# An antibody Fv against Immunity protein 35: review of the interface

A tyrosine on a loop of the bacterial Immunity protein 35 is the most distinctive residue of this site, surrounded in the starting model by both chains of the antibody Fv. All structures here are predicted, and each effect comes from comparing computed interfaces, with nothing measured.

Target: MTPQTFRKKPVEIQARQLTAENVAEVAEWCGGLNVADLEWDYSQGAYYVPDGGGYVFAPFKTPGLVIRTLEGDHFAELTSFVICGVKGEFYSCKADIFAATYERI

Starting Fv: VH: EVKLVESGGGLVKPGGSLKLSCTASGIIFSKHAMSWVRQIPEKRLEWVASIESDGSTDYPDSVKGRFTISRDNVRNILYLQMSSLRSEDTALYYCAREPGFEYWGQGTLVTVSS VL: DIVMTQAAFSNPVTLGTSASISCRSTKSLYNKNYGDLLYWYLQKPGQSPQLLIYQAKKRFSGVPDRFSSSGSGTDFTLRISRVEAEDVGVYYCAQDLELPYTFGGGTKLEIK

The predicted pose of the binder on its target:
Amino acid sequence: MTPQTFRKKPVEIQARQLTAENVAEVAEWCGGLNVADLEWDYSQGAYYVPDGGGYVFAPFKTPGLVIRTLEGDHFAELTSFVICGVKGEFYSCKADIFAATYERI
Amino acid sequence: EVKLVESGGGLVKPGGSLKLSCTASGIIFSKHAMSWVRQIPEKRLEWVASIESDGSTDYPDSVKGRFTISRDNVRNILYLQMSSLRSEDTALYYCAREPGFEYWGQGTLVTVSS
Amino acid sequence: DIVMTQAAFSNPVTLGTSASISCRSTKSLYNKNYGDLLYWYLQKPGQSPQLLIYQAKKRFSGVPDRFSSSGSGTDFTLRISRVEAEDVGVYYCAQDLELPYTFGGGTKLEIK
């Protein structure tokens, strides 16, 4: 059975670019974790998430946020875009990839 | 129980090359930033390389261009490729986890001598 | 580069009494999110360094409460109450506020 050819349907999404000034607001919008609000656990090598949230692995001292998904935790650094997909799922991509793949409408 | 074990040290002449290895267990290696730190014979400690989980690297000027840190996240091995070795590079080389260097191996000795 | 300065030797101490070890940096180690990014290590004879204190004041897991640290900015002090024979070794301070990460020269704790 040979591979079949498909064309992806065009979709519209919502996105916000992370900046030093808006990380907290974007984290609230996407339900993500602003790493600046978390304590680092040196024994685990990770940020501690209180109230039974466990640990998130993200770079120490690097500003940004963690998006927790069913596939795992994803770190979004400053200048990245946080995207709300068509199913309401959140993910991120780097600014150059965003510019290459999305346009403002 | 975190365990870091260095190997690959030895005697080498100035200008020579050597590749160090560090095997890691008891941590989720692929998720952590790792370092090489050396202990110079006068008991001084010097950071010599870092690699992030995403593969980004940093070096001090003393080794930049001569040392290359790398990682194999499948086999849980940290490497340090050293080239253009100098007598000043004679030291005990440790691998450690960043930040805080809270876990260290036992070290592997590199001696650079003519 | 941030230079970390320690005296090479502490005053010899009698078992069961207190010792203090000083560390100075050439630049403030303060980070707005994590406080002072200063670390203390002990290297016992023949062993690898072990972490005692992180973020200037917090004890690492398993470190006895007789180890404590004070100071801020550029001046830091490690205190060891009720010194035991197993505390003998060289104590290092270090910073990871900025690259290159740097260590003090080490302070040897001696028992008289």

Numbering is sequential along each chain, and binder residues are marked heavy or light. The tyrosine, target Y42, lies among CDR-H3, CDR-L1 and CDR-L2. CDR-H1 meets target G45 and F57, while CDR-L1 also covers target Y47, F60 and K61. Each round mutates the baseline, the best design so far, and is compared with it.

## CDR-L1 and the end of CDR-H3

Round 1 makes light Y34G in CDR-L1, and the modelled interface deteriorates. The tyrosine hydrogen-bonds to target Y47 and rests against Y47, F60 and K61, whereas glycine keeps no consistent contact. In this sequence, nothing appears to make up for the missing ring.

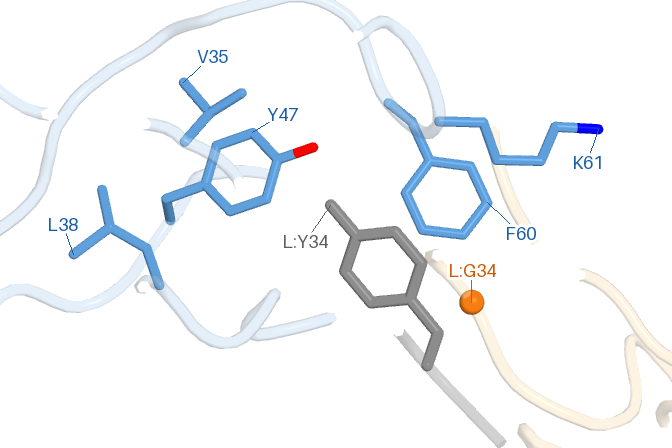
Light Y34G, with the old side chain gray, the new residue orange and target residues, including Y47, F60 and K61, blue. Dashes in these pictures mark polar contacts in a single prediction; the description keeps to bonds found in a majority of the models.

In round 2, heavy Y103R at the end of CDR-H3 scores about level with the baseline and is not kept. The hydrogen bond to the target S43 backbone disappears, as does the contact of heavy E102 with target Y42. Neither seems to contribute much.

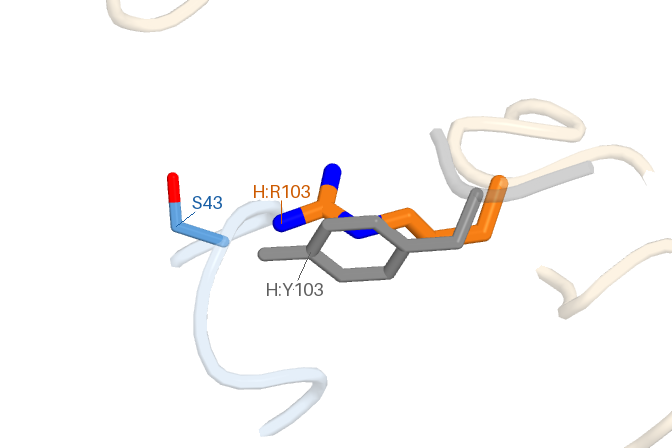
Heavy Y103R beside target S43.

Light Y39I, in CDR-L1, is disfavored by the calculation in round 3. The tyrosine lies against target Y42 and hydrogen-bonds to it, and the shorter, nonpolar isoleucine does neither. Light D96 gains a bond to target Y42, but light Y34 loses target Y47 and heavy H32 loses its bond to target G45, suggesting a disturbance across both chains.

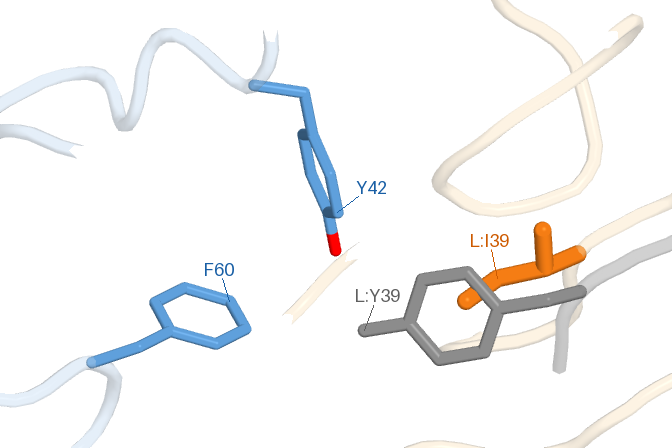
Light Y39I with target Y42 and F60.

## The heavy-chain loops and the surroundings of target Y42

Round 4 combines heavy H32Q, heavy E102T and light N33L, and the modelled interface improves. In CDR-H1, glutamine keeps the histidine's bond to the target G45 backbone but gives up its packing against G45 and F57. Heavy T102 contacts target Y42 as the glutamate does, without the charge. Light L33, like the asparagine, only grazes target A36, and heavy Y103 gains a further bond to target S43. No mutation can be credited alone, and all three enter the new baseline.

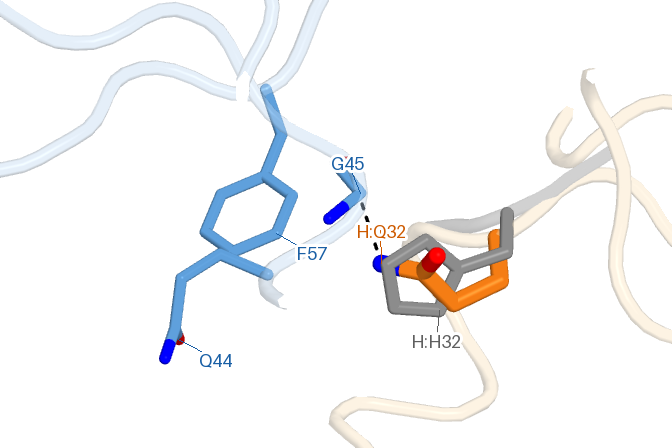
Heavy H32Q with target Q44, G45 and F57.

For heavy T102F in round 5, the predicted effect is negative. The ring reaches target S43 as well as Y42, but light F60 in CDR-L2 loses contact with both. Phenylalanine probably competes for space that the light chain already fills. New contacts from heavy Q32 to the target Q44 backbone and from light Y34 to target W40 do not compensate.

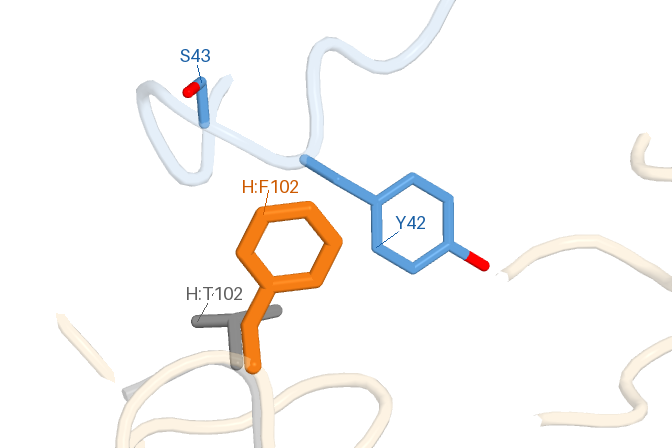
Heavy T102F beside target Y42 and S43.

Round 6 tries light Y39M, which scores below the baseline. Methionine loses the packing and the hydrogen bond to target Y42, and heavy Y103 loses its added bond to target S43. A flexible hydrophobic chain appears unable to stand in for the ring and hydroxyl.

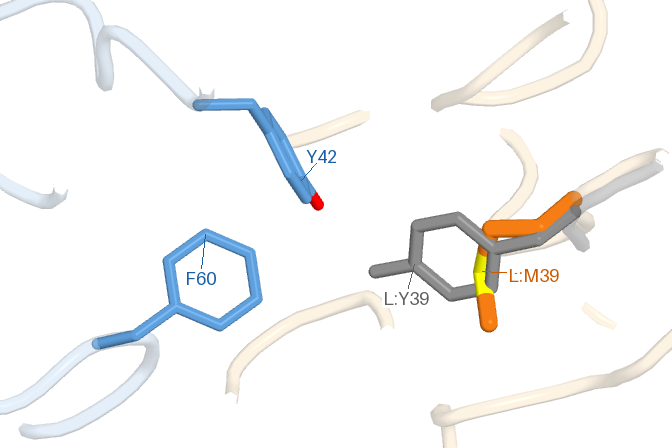
Light Y39M with target Y42 and F60.

With heavy G100W in round 7, the modelled interface deteriorates sharply. This CDR-H3 glycine only brushes target Y42, yet with tryptophan the Fv can no longer be placed reliably. The loop may lack room for a large ring or need a backbone shape that glycine allows. Either way, slight contact does not mean a position is free to change.

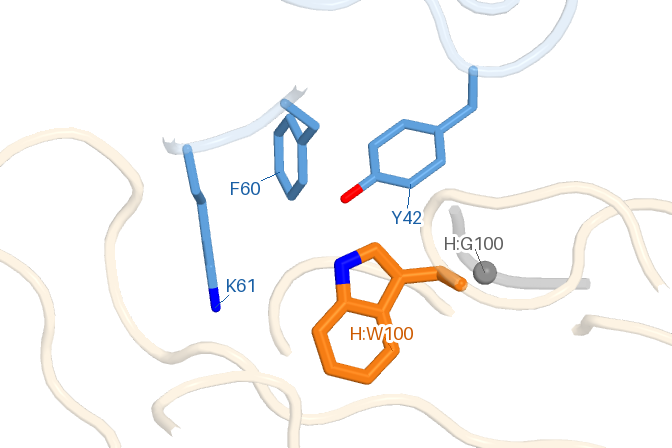
Heavy G100W with target Y42, F60 and K61.

## CDR-L3 and the light-chain framework

Light D96E, in CDR-L3, leaves the prediction essentially unchanged in round 8, so aspartate stays. Either residue bonds to target K61 through its own backbone, which may explain why the longer side chain matters little. A new bond from light Q55 to target Y42 brings no clear gain.

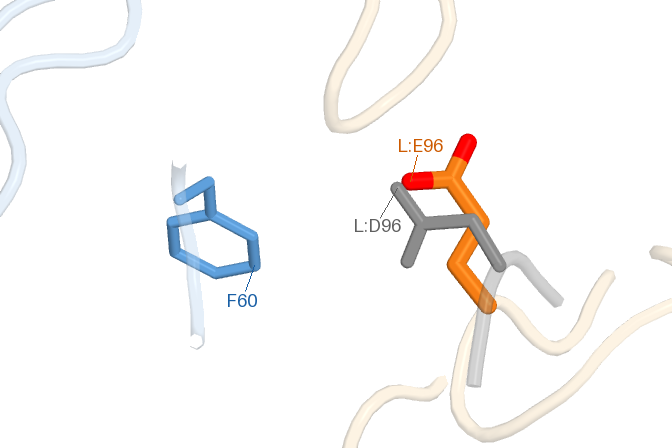
Light D96E near target F60.

Round 9 introduces light Y54R, which the calculation disfavors. This framework position lies against target Y42 before and after, so the contacts do not explain the result. An aromatic ring may simply suit that neighbor better than a flexible, charged chain.

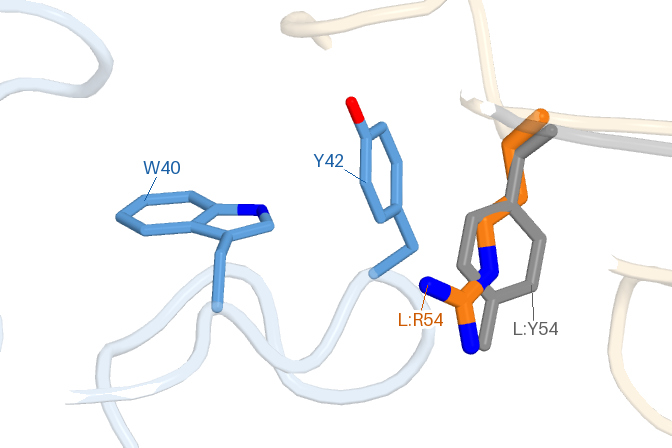
Light Y54R with target W40 and Y42.

## The loops at the center and rim of the site

Round 10 joins heavy G100Y, light Y34R and light F60L, and the variant scores far below the baseline. No dependable complex emerges, so the new contacts are unknown. The mutations remove the light Y34 ring from target Y47, F60 and K61, and the light F60 ring from target Y42 and S43. Bulk at heavy 100 is a plausible cause given round 7, but it is not isolated here.

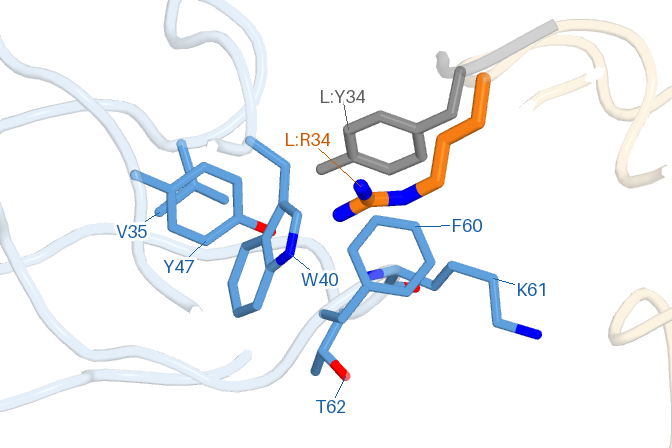
Light Y34R, with the variant laid onto the baseline pose, near target Y47, F60 and K61.

The mutation in round 11 is light L33F, and its predicted effect is neutral. Phenylalanine settles against target A36, which leucine hardly reaches. More contact with this small helical residue apparently adds little by itself, and leucine is retained.

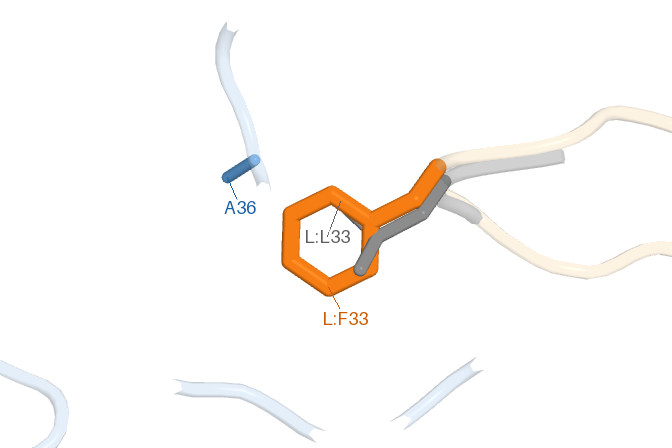
Light L33F beside target A36.

## The heavy chain along target S43, G45 and F57

Heavy Q32Y, heavy D58Y and heavy T102S, made together in round 12, are strongly disfavored by the calculation. In the baseline, heavy Q32 bonds to the target G45 backbone, heavy T102 touches target Y42, and heavy D58 in CDR-H2 has no lasting target contact. The variant's placement is too uncertain to show whether the added rings or the lost threonine methyl are responsible.

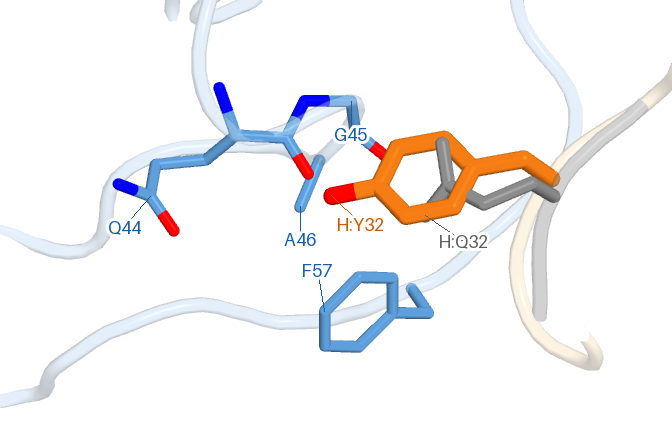
Heavy Q32Y, with the variant laid onto the baseline pose, near target Q44, G45 and F57.

Round 13 makes heavy Y103F, and the modelled interface holds steady. Without the hydroxyl, the hydrogen bonds to target S43 vanish and only a glancing contact remains. As in round 2, this bonding looks dispensable, although the baseline keeps tyrosine.

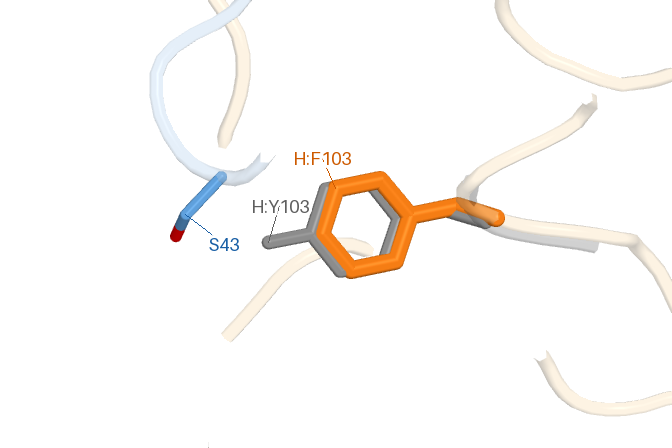
Heavy Y103F beside target S43.

For heavy K31L, heavy Q32L and light Y54W in round 14, the predicted effect is strongly negative. The original residues contact target F57, the G45 backbone and Y42, respectively, while the variant finds no trustworthy binding arrangement. Leucine has no side-chain group for hydrogen bonding, and tryptophan may crowd target Y42, but these possibilities cannot be separated.

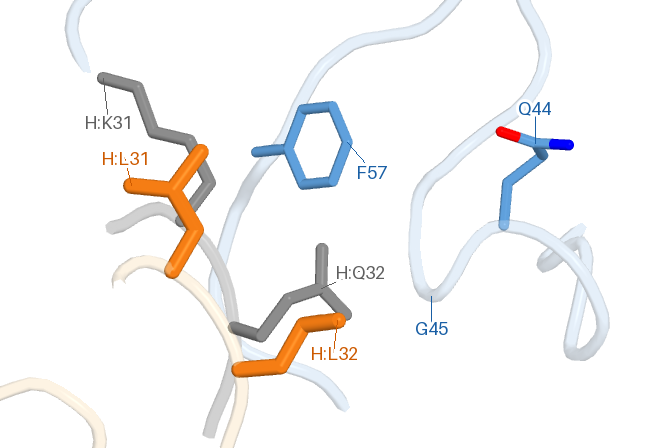
Heavy Q32L and heavy K31L with target Q44, G45 and F57.

Heavy R97H, at the base of CDR-H3, scores below the baseline in round 15. Arginine hydrogen-bonds to the backbone of target Y42 and S43, whereas histidine only skims Y42 and G45, probably because it is too short. Heavy Y103 trades a bond to target S43 for packing, and a new bond from heavy Q32 to the target Q44 backbone does not recover the loss.

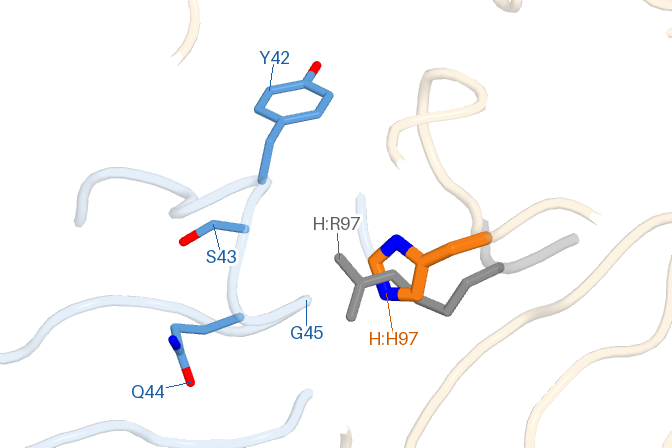
Heavy R97H with target Y42, S43, Q44 and G45.

## CDR-L1 and CDR-H3, from target K61 to Y42

Round 16 applies light Y34G to the present baseline, and the modelled interface improves. Glycine gives up the tyrosine's contacts with target Y47 and K61 and stays just within reach of target F60. This time its neighbors step in: light N31 meets target K61, and light L33 lies against target K61 and T62. The mutation is carried forward.

The same change is disfavored in round 1, and the two backgrounds differ only by the round 4 mutations. Light N33L is the likeliest reason, since glycine may let the loop shift and bring the leucine onto the target, though no variant tests that pair alone.

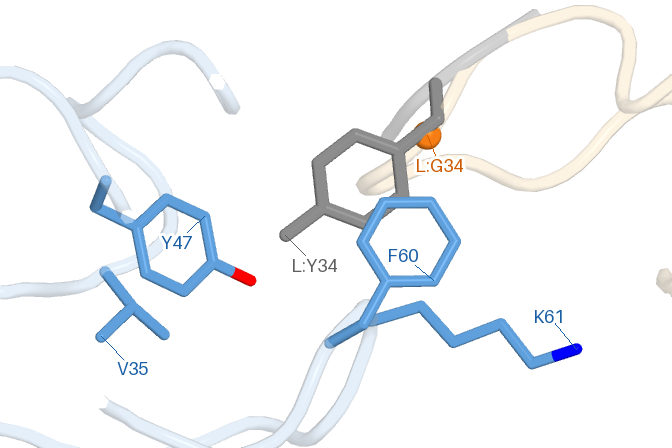
Light Y34G with target V35, Y47, F60 and K61.

In round 17, light Y39W scores far below the new baseline. Tryptophan contacts target Y42 and F60 but loses the hydrogen bond to Y42. Light D96 gains a salt bridge with target K61, while light N31 loses contact with that lysine. Together with the isoleucine and methionine results, this suggests that the position needs tyrosine's particular shape and hydroxyl.

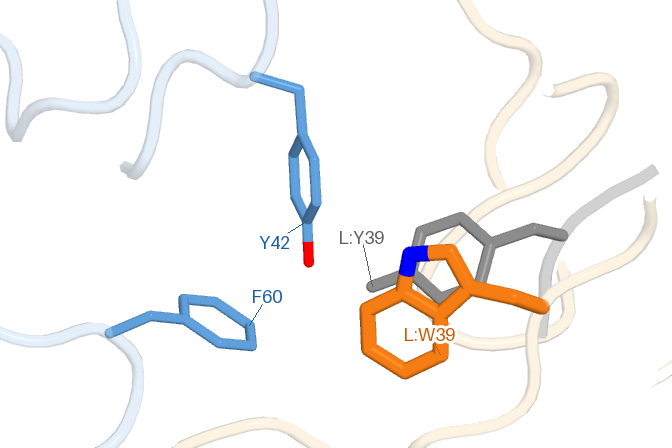
Light Y39W with target Y42 and F60.

Round 18 makes heavy T102R, and the predicted effect is strongly negative. Threonine sits against target Y42, but with arginine the Fv has no well-defined position on the target. As with phenylalanine, size is a likely problem, and the positive charge may add to it.

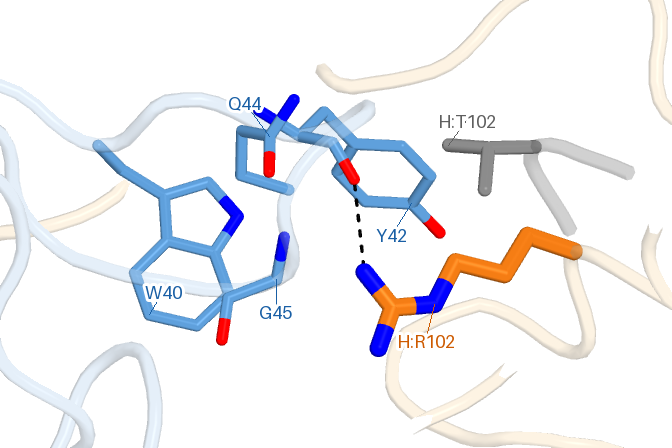
Heavy T102R with target W40, Y42, Q44 and G45.

## The whole interface

The best design is the baseline from round 16, carrying heavy H32Q, heavy E102T, light N33L and light Y34G. It scores far above the starting Fv, and its interface is predicted with confidence.

Final Fv: VH: EVKLVESGGGLVKPGGSLKLSCTASGIIFSKQAMSWVRQIPEKRLEWVASIESDGSTDYPDSVKGRFTISRDNVRNILYLQMSSLRSEDTALYYCAREPGFTYWGQGTLVTVSS VL: DIVMTQAAFSNPVTLGTSASISCRSTKSLYNKLGGDLLYWYLQKPGQSPQLLIYQAKKRFSGVPDRFSSSGSGTDFTLRISRVEAEDVGVYYCAQDLELPYTFGGGTKLEIK

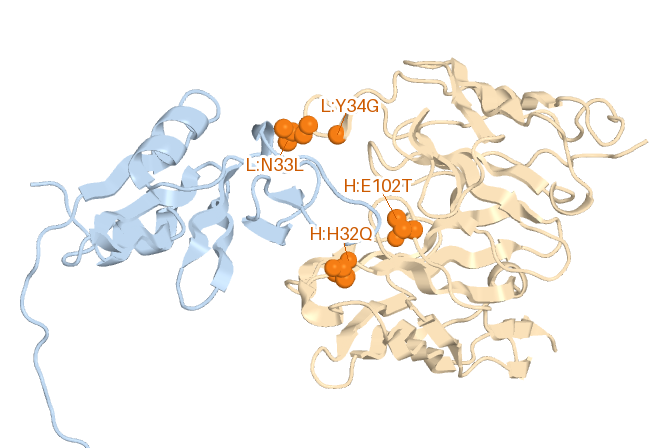
The final complex, with the target pale blue, the binder pale orange and the side chains that differ from the start as orange spheres.

The predictions favor a binder that closely encloses target Y42. They prefer tyrosine at light 39, for packing and a hydrogen bond, and arginine at heavy 97, to reach the backbone of target Y42 and S43. The rings of light Y54 and light F60 line the enclosure along with light Q55, a compact heavy T102, and heavy P99, which also touches target W40 and F60.

Around target K61, the calculation favors leucine at light 33 beside glycine at light 34. In the final model that leucine spans target A36, K61, T62 and P63, while the backbones of light D96 and L97 bond to the lysine. Heavy I28 and K31 cover target F57, and light K58 forms a salt bridge with target E39, though none of these three is tested alone. Heavy 103 and light 96 tolerate the substitutions tried.

The predictions argue against large rings at heavy 100, phenylalanine or arginine at heavy 102, arginine at light 54, and giving up the hydrogen bonds of light Y39 or heavy R97. They favor preserving the snug fit around target Y42, and judging mutations at the CDR-L1 rim together with their neighbors.